Reading a mixed polar and aromatic site on a small secreted fungal protein, one edit at a time

The chemical problem here is a site with two characters. The target is a small secreted protein from Sordariomycetes, a class of filamentous fungi. Part of its surface is a strand patch with greasy and aromatic side chains beside a few polar ones. The rest is loops, which carry acidic residues, an exposed tryptophan, a histidine, an arginine and open backbone. A binder has to bury flat, oily surface in one place and satisfy charge in another. The one discussed here is a 75-residue minibinder that uses two helices and a C-terminal tail. All structures and outcomes below are computed, not measured: they come from predicted complexes scored at the interface, so real binding remains unknown.

Target sequence: MVYLTSYSGICLAALLITAQAQEHLNITALTGRDNISVLECWQFVNPFIMLTTPGRIGTQSLQLPSPANASYDIIPSHFDGVLHNAPRRQFVWWISGQVHFTLPNATDEAWIYGGKNGLIFAEDTADVSEWGHGTAFPSDEETVALTMPTVDGVVPEHTVLHNGACGPQELSD
Starting binder sequence: GLTIEELIDILEHGPLDQEQAYDVIMELLELLEARFRRRMRGDDGDRDDRDERAENKRARKVISKNAEKYGITLY

Predicted starting complex, target first:
């Protein structure tokens, strides 16, 4: 009887042949929980869309919240570790190099390497985090970052996949 | 040395250049780090902790506002 309901079988097969799951951006986030900085792995609610405009066919695009006073920083190697808050709710794209994030909770940390998986969101502002987080730049080479606070402090709509930074299973090759 | 409140007053009211603002911000952060380390050594948290948390929050807001004002990036 189940297999004789051809509509279900045909629809399922057609979906498997033609349907693709929509891609979602996953990024590591610094945020506050119970007045202390924590790391989370976020998945954005809005998926990438496939552009169909001539000249752009095949491009996957995701609209991000508008940035405000952005900065481009070339950071020499150093290990200061002094705790501080994100000054504003902001994207940081680690373009090259590496950064080590530490938390007041000594058992959690993140290594962010520059490149396509280097985008994070930091929102552990003083309102939600008493101590903030620490950073270190241990590479012998410079680390390059683009800091993009969002207009009005808009936070991208997301779900939390898990506590702690995103790992290889959430990030692209 | 200067207290957290004295450093906040300097940062909020003194005419400072960027280098002076950076020095004041870093001194504030170092004092807050010392508070963090005392808290982590197991100080008992009571009403004093509530007042300290409020002062810490105020200090960190002042730091964030003035880092932006003077073009000092905090990661």
């Amino acid at each position: 009887m189940v297999y004789l309901t051809s509509y279900s079988g045909i629809c399922l097969a057609a979906l498997l042949i033609t349907a693709q799951a929509q891609e979602h951006l996953n990024i590591t986030a610094l945020t506050g929980r119970d007045n202390i900085s924590v790391l989370e792995c976020w998945q954005f609610v809005n998926p990438f869309i496939m552009l169909t405009t001539p000249g752009r066919i095949g491009t996957q695009s995701l609209q991000l919240p508008s940035p405000a006073n952005a900065s481009y920083d070339i950071i020499p190697s150093h290990f200061d570790g002094v705790l501080h808050n994100a000054p504003r709710r902001q994207f940081v794209w680690w373009i090259s190099g590496q950064v080590h994030f530490t938390l007041p909770n000594a058992t959690d940390e993140a290594w962010i390497y520059g490149g396509k998986n280097g985008l994070i969101f930091a929102e552990d502002t003083a309102d939600v985090s008493e101590w903030g987080h620490g950073t270190a730049f241990p590479s012998d080479e410079e680390t390059v970052a683009l800091t993009m606070p969002t207009v009005d402090g808009v936070v991208p709509e997301h779900t939390v996949l898990h506590n702690g930074a995103c790992g290889p299973q959430e990030l692209s090759d | 040395g200067l207290t957290i409140e004295e450093l906040i007053d300097i940062l909020e009211h003194g005419p400072l250049d960027q280098e002076q603002a950076y020095d004041v911000i870093m001194e504030l952060l170092e004092l807050l780090e010392a508070r963090f380390r005392r808290r982590m050594r197991g100080d008992d948290g009571d009403r004093d902790d509530r007042d300290e948390r409020a002062e810490n929050k105020r200090a960190r807001k002042v730091i964030s506002k003035n880092a932006e004002k003077y073009g000092i990036t905090l990661y």

In the starting model, binder helix 2 lay over target Leu83, His84, Pro104 and Trp131, while helix 3 ran along target Asp127, Glu130 and Arg88. The tail ended in binder Tyr75, set among target Asp73, Ile75, Trp94 and Phe137. Each design below is compared with the parent, meaning the best design up to that point.

1. The first design combined Arg35→Trp + Leu74→Tyr + Tyr75→Asn, one edit on helix 2 and two in the tail. It scored far below the parent, which stayed in place. Before the edits, Arg35 packed against target Trp131, Leu74 touched target His84, and Tyr75 filled the aromatic patch and hydrogen-bonded to target Asp73. Afterwards the binder could no longer be placed reliably on the target. Losing the aromatic ring at 75 may have contributed, but the three edits cannot be separated.

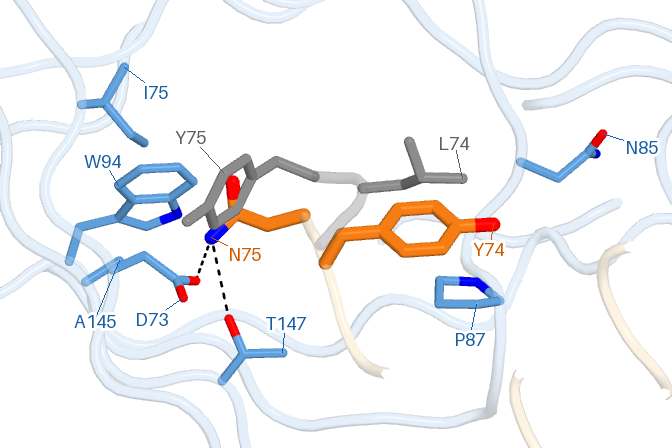
Close-up of Tyr75→Asn and Leu74→Tyr, with old side chains in gray, new ones in orange and target residues, including Asp73, Ile75 and Trp94, in blue. Throughout, dashed lines are the polar contacts of just the one model drawn; only those that persist from model to model count as bonds in the text.

2. The next design carried Arg39→Asn, on helix 2. Its score was about level with the parent's, and the parent was kept. Arg39 had paired with target Glu130 and packed on target Trp131; Asn39 kept only a marginal contact with that tryptophan. Losing a salt bridge would normally look costly. Small new contacts elsewhere, such as Met40 against target Asn105, may have offset it, though the contacts do not settle the point.

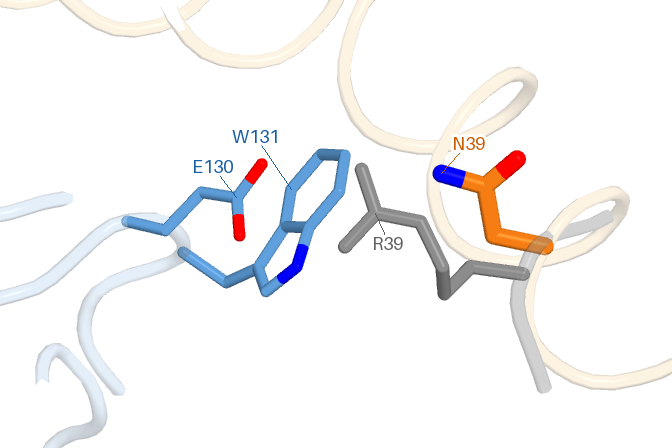
Close-up of Arg39→Asn with target Glu130 and Trp131.

3. This design made the edit Leu29→Lys, also on helix 2. It is expected to be a much weaker binder, so the parent did not change. Leu29 had rested against target His84, and with Lys29 the model lost any dependable placement of the binder. A likely reason is that a charged side chain is a poor substitute for an oily one at this contact.

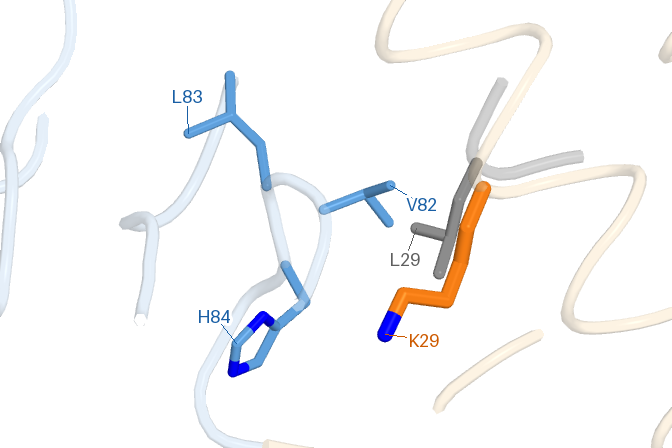
Close-up of Leu29→Lys with target Val82, Leu83 and His84.

4. Here the edit was Tyr75→Asp, at the last residue of the tail. A large loss was predicted, and the parent stayed. The backbone of residue 75 still hydrogen-bonded to target His84 and His133, but all side-chain packing on target Asp73, Ile75, Trp94 and Phe137 was gone. The tail's backbone contacts were evidently not enough. Asp75 is small and negatively charged, which probably suits neither the greasy patch nor nearby target Asp73.

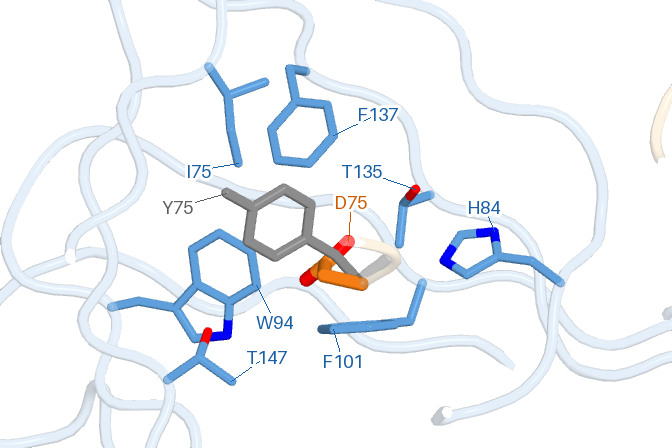
Close-up of Tyr75→Asp with target residues including Ile75, His84, Trp94 and Phe137.

5. This design joined Arg60→Phe + Leu74→Met + Tyr75→Phe, one edit on helix 3 and two in the tail. It scored above the parent, and all three edits were carried forward. Arg60 had hydrogen-bonded to the backbone of target Leu83, Glu130 and Trp131; Phe60 gave that up and packed on target Asn85, Glu130 and Trp131. Met74 kept the contact with target His84, added target Pro87, and gained a backbone hydrogen bond to target Gln90. Phe75 kept the ring packing without the hydrogen bond to target Asp73. More nonpolar surface against the target may explain the gain, but this design does not show which edit supplied it.

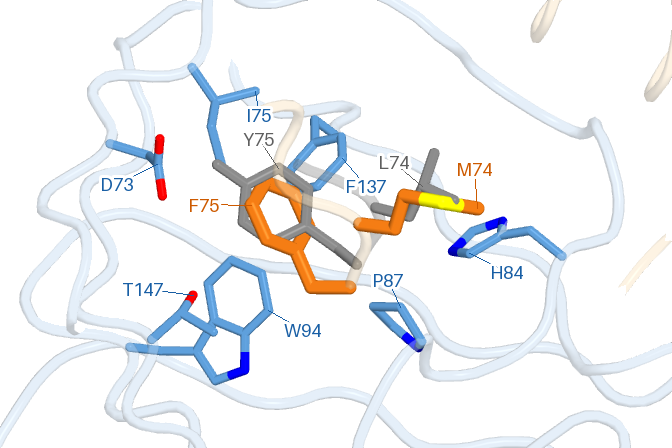
Close-up of Tyr75→Phe and Leu74→Met with target residues including Asp73, His84, Pro87 and Trp94.

6. From the new parent, the next design made Arg53→Lys, on helix 3. The score hardly moved, and the parent was retained. Both side chains packed on target Glu130. Since Lys53 keeps the positive charge beside an acidic residue, the near-tie is chemically reasonable.

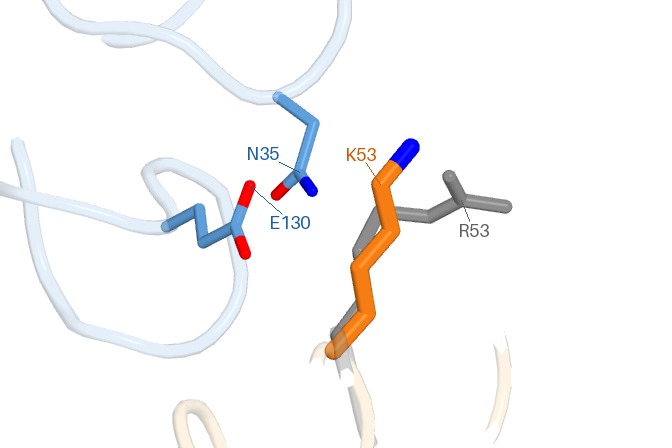
Close-up of Arg53→Lys with target Asn35 and Glu130.

7. The edit in this design was Glu33→Ala, on helix 2. It is predicted to weaken binding, and Glu33 stayed. The Glu33 side chain had hydrogen-bonded to the backbone of target Leu83 and packed on target Val82; Ala33 made no lasting contact with the target. The loss probably reflects a polar partner removed from that loop, with nothing to replace it.

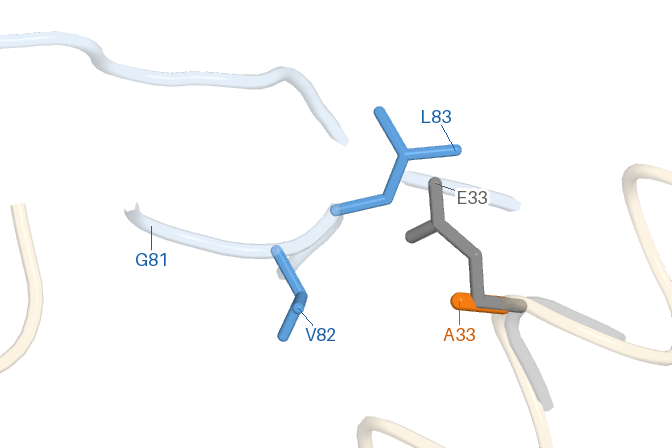
Close-up of Glu33→Ala with target Gly81, Val82 and Leu83.

8. Phe36→Met, on helix 2, was the single edit here. The design scored below the parent, which was kept. Phe36 had packed on target Leu83, Pro104 and Trp131, while Met36 held on to the leucine and tryptophan but lost the proline. Methionine is also hydrophobic, so greasiness alone does not seem to be enough; the flat aromatic ring probably covers this surface better.

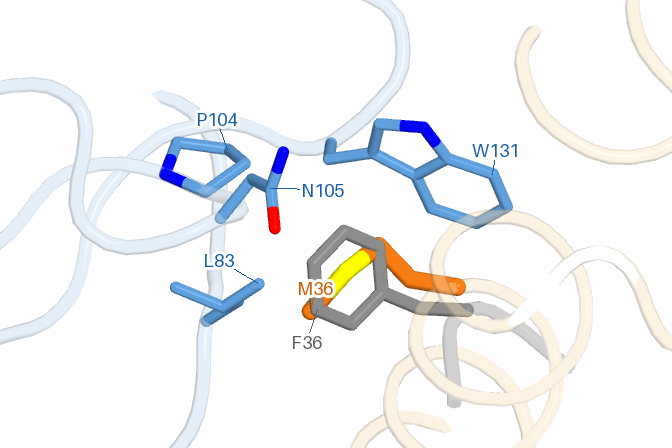
Close-up of Phe36→Met with target Leu83, Pro104, Asn105 and Trp131.

9. This design brought together Glu33→Arg + Lys57→Arg + Phe60→His. It scored far below the parent, and none of the edits was kept. Arg33 lost the hydrogen bond to the backbone of target Leu83. Arg57 kept its bond to target Asn35 but lost those to the backbone of target Ala126 and Asp127. His60 gained polar contacts with target Asn85 and Glu130 yet no longer packed on target Trp131. Each change may have cost something, and their shares cannot be divided.

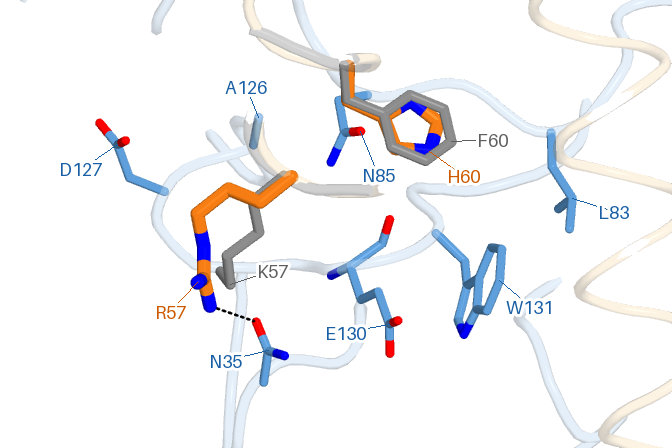
Close-up of Phe60→His and Lys57→Arg with target residues including Asn35, Asn85, Asp127 and Trp131.

10. Next came Arg53→Tyr, on helix 3. A loss was predicted, and Arg53 remained. Tyr53 still packed on target Glu130 and even added contacts with target Asn35, but it carries no positive charge to set against the glutamate. That is the likeliest reason, given that lysine at the same position had held level.

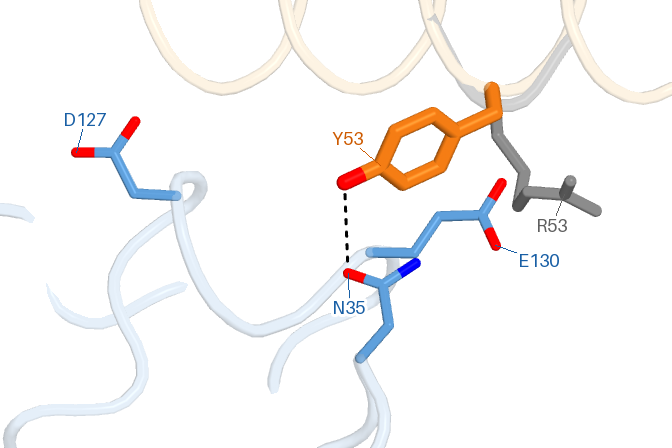
Close-up of Arg53→Tyr with target Asn35, Asp127 and Glu130.

11. Ser64→Leu, further along helix 3, was the edit in this design. It is expected to be a weaker binder than the parent, which stayed. Leu64 kept the contact with target Pro87 and added target Asn85, so the local picture looked richer. However, Leu29, Lys61 and Glu68 each lost a target contact. The bulkier side chain may have disturbed its surroundings.

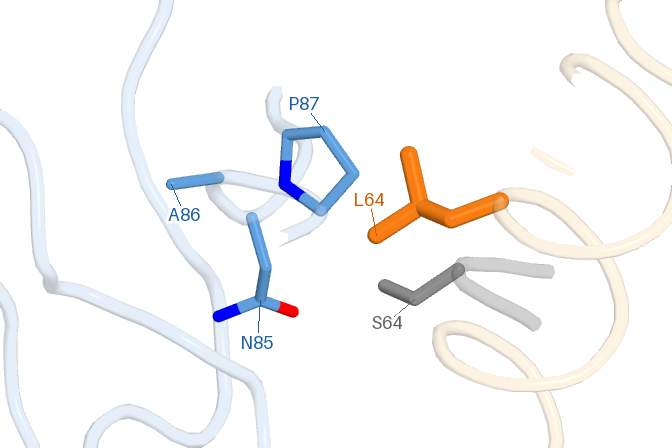
Close-up of Ser64→Leu with target Asn85, Ala86 and Pro87.

12. This design made Phe75→Tyr, restoring the original tail residue on its own. It came out essentially even with the parent, and Phe75 was kept. Both rings packed on target Asp73, Ile75, Trp94 and Phe137, with the same backbone hydrogen bonds to target His84 and His133. The ring appears to matter more than the hydroxyl.

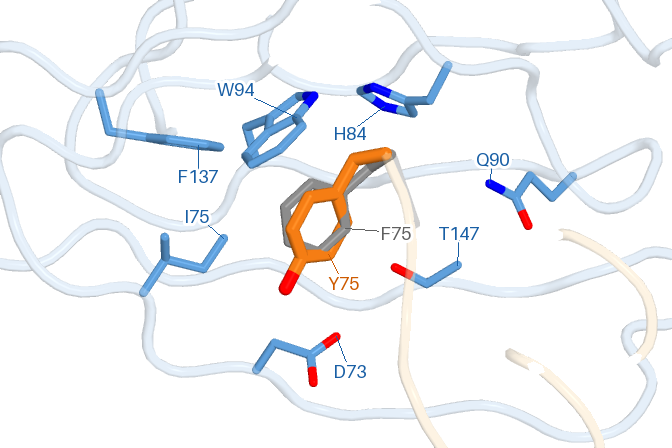
Close-up of Phe75→Tyr with target residues including Asp73, Ile75, Trp94 and Phe137.

13. The edit here was Glu68→Val, near the end of helix 3. The design is predicted to strengthen binding, and Val68 was carried forward into a new parent. Glu68 had formed a salt bridge with target Arg88; Val68 only packed against that arginine. The contacts do not explain the gain, though an exposed charge pair may simply have been worth little here.

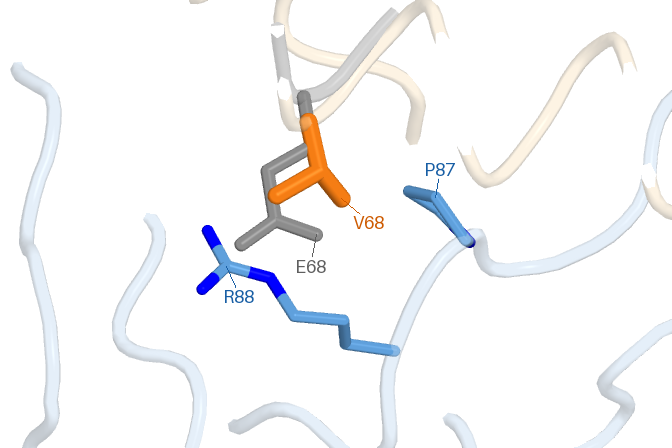
Close-up of Glu68→Val with target Pro87 and Arg88.

14. Asp48→Gln, in the loop between the helices, was tested next. The predicted effect was negligible, and the parent stood. Neither side chain had a steady target contact, which fits the lack of response.

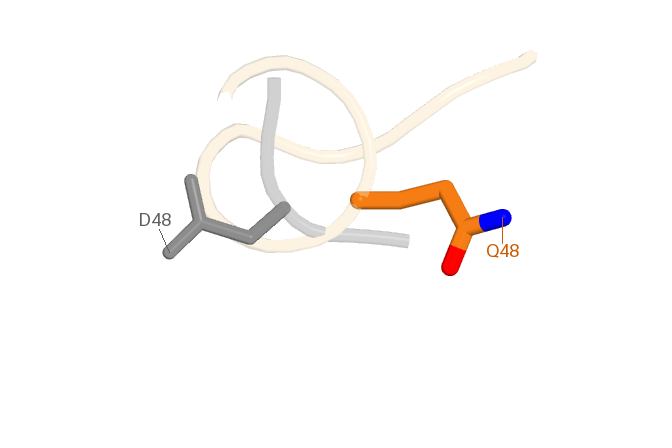
Close-up of Asp48→Gln, with no target residue close enough to be drawn.

15. This design combined Leu32→Tyr + Phe36→Tyr + Lys61→Arg. It scored below the parent, and no edit was adopted. On paper the contacts improved: Tyr32 packed on target Trp131, Tyr36 kept its packing and added a hydrogen bond to the backbone of target Asn105, and Arg61 paired with target Asp127. Binder Asn56 did lose its packing on target Trp131, but the contacts do not account for the result or single out one edit.

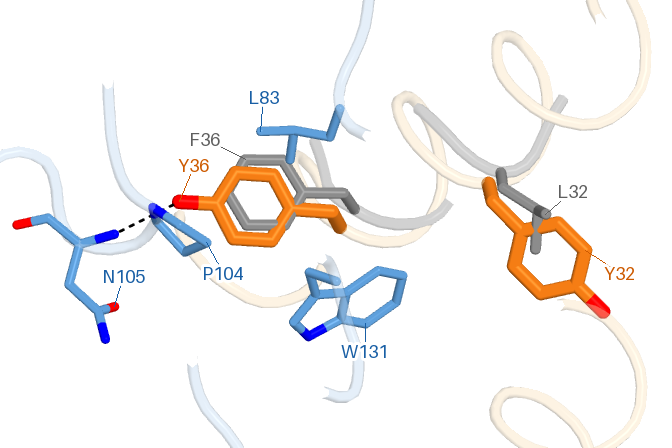
Close-up of Phe36→Tyr and Leu32→Tyr with target Leu83, Pro104, Asn105 and Trp131.

The overall best was therefore the design carrying Arg60→Phe + Leu74→Met + Tyr75→Phe + Glu68→Val, with a large predicted gain over the starting binder.

Final binder sequence: GLTIEELIDILEHGPLDQEQAYDVIMELLELLEARFRRRMRGDDGDRDDRDERAENKRAFKVISKNAVKYGITMF

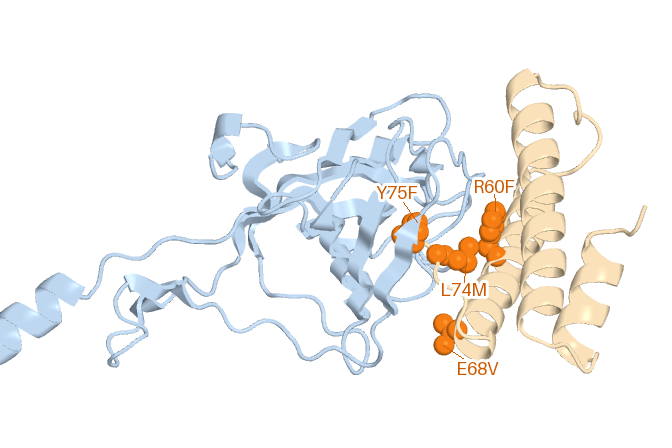
The whole final complex, with the target in pale blue, the binder in pale orange and the side chains that differ from the start as orange spheres.

What does this target want from a binder? The predictions favor an aromatic residue at the tail's end, position 75, where Phe and Tyr did equally well and Asp did badly. On helix 2 they favor Phe36 over Met against target Leu83, Pro104 and Trp131, a hydrophobic residue rather than Lys at 29, and Glu33 for its hydrogen bond to the target's Leu83 backbone. On helix 3 they favor a positive charge at 53, Arg or Lys, facing target Glu130, a small residue such as Ser at 64, and Val over Glu at 68 beside target Arg88.

Some positions stay open. Phe60 and Met74 arrived together in a better design, so their separate worth is unproven, as are the effects of Trp35, Tyr36 and the changes at 57 and 61. Position 39 tolerated losing its charge, and 48 looks free to vary. The main things to avoid are a charge in place of the greasy contacts at 29 and 75, and the assumption that an extra contact always helps: Tyr53 and Leu64 both added some and still scored lower.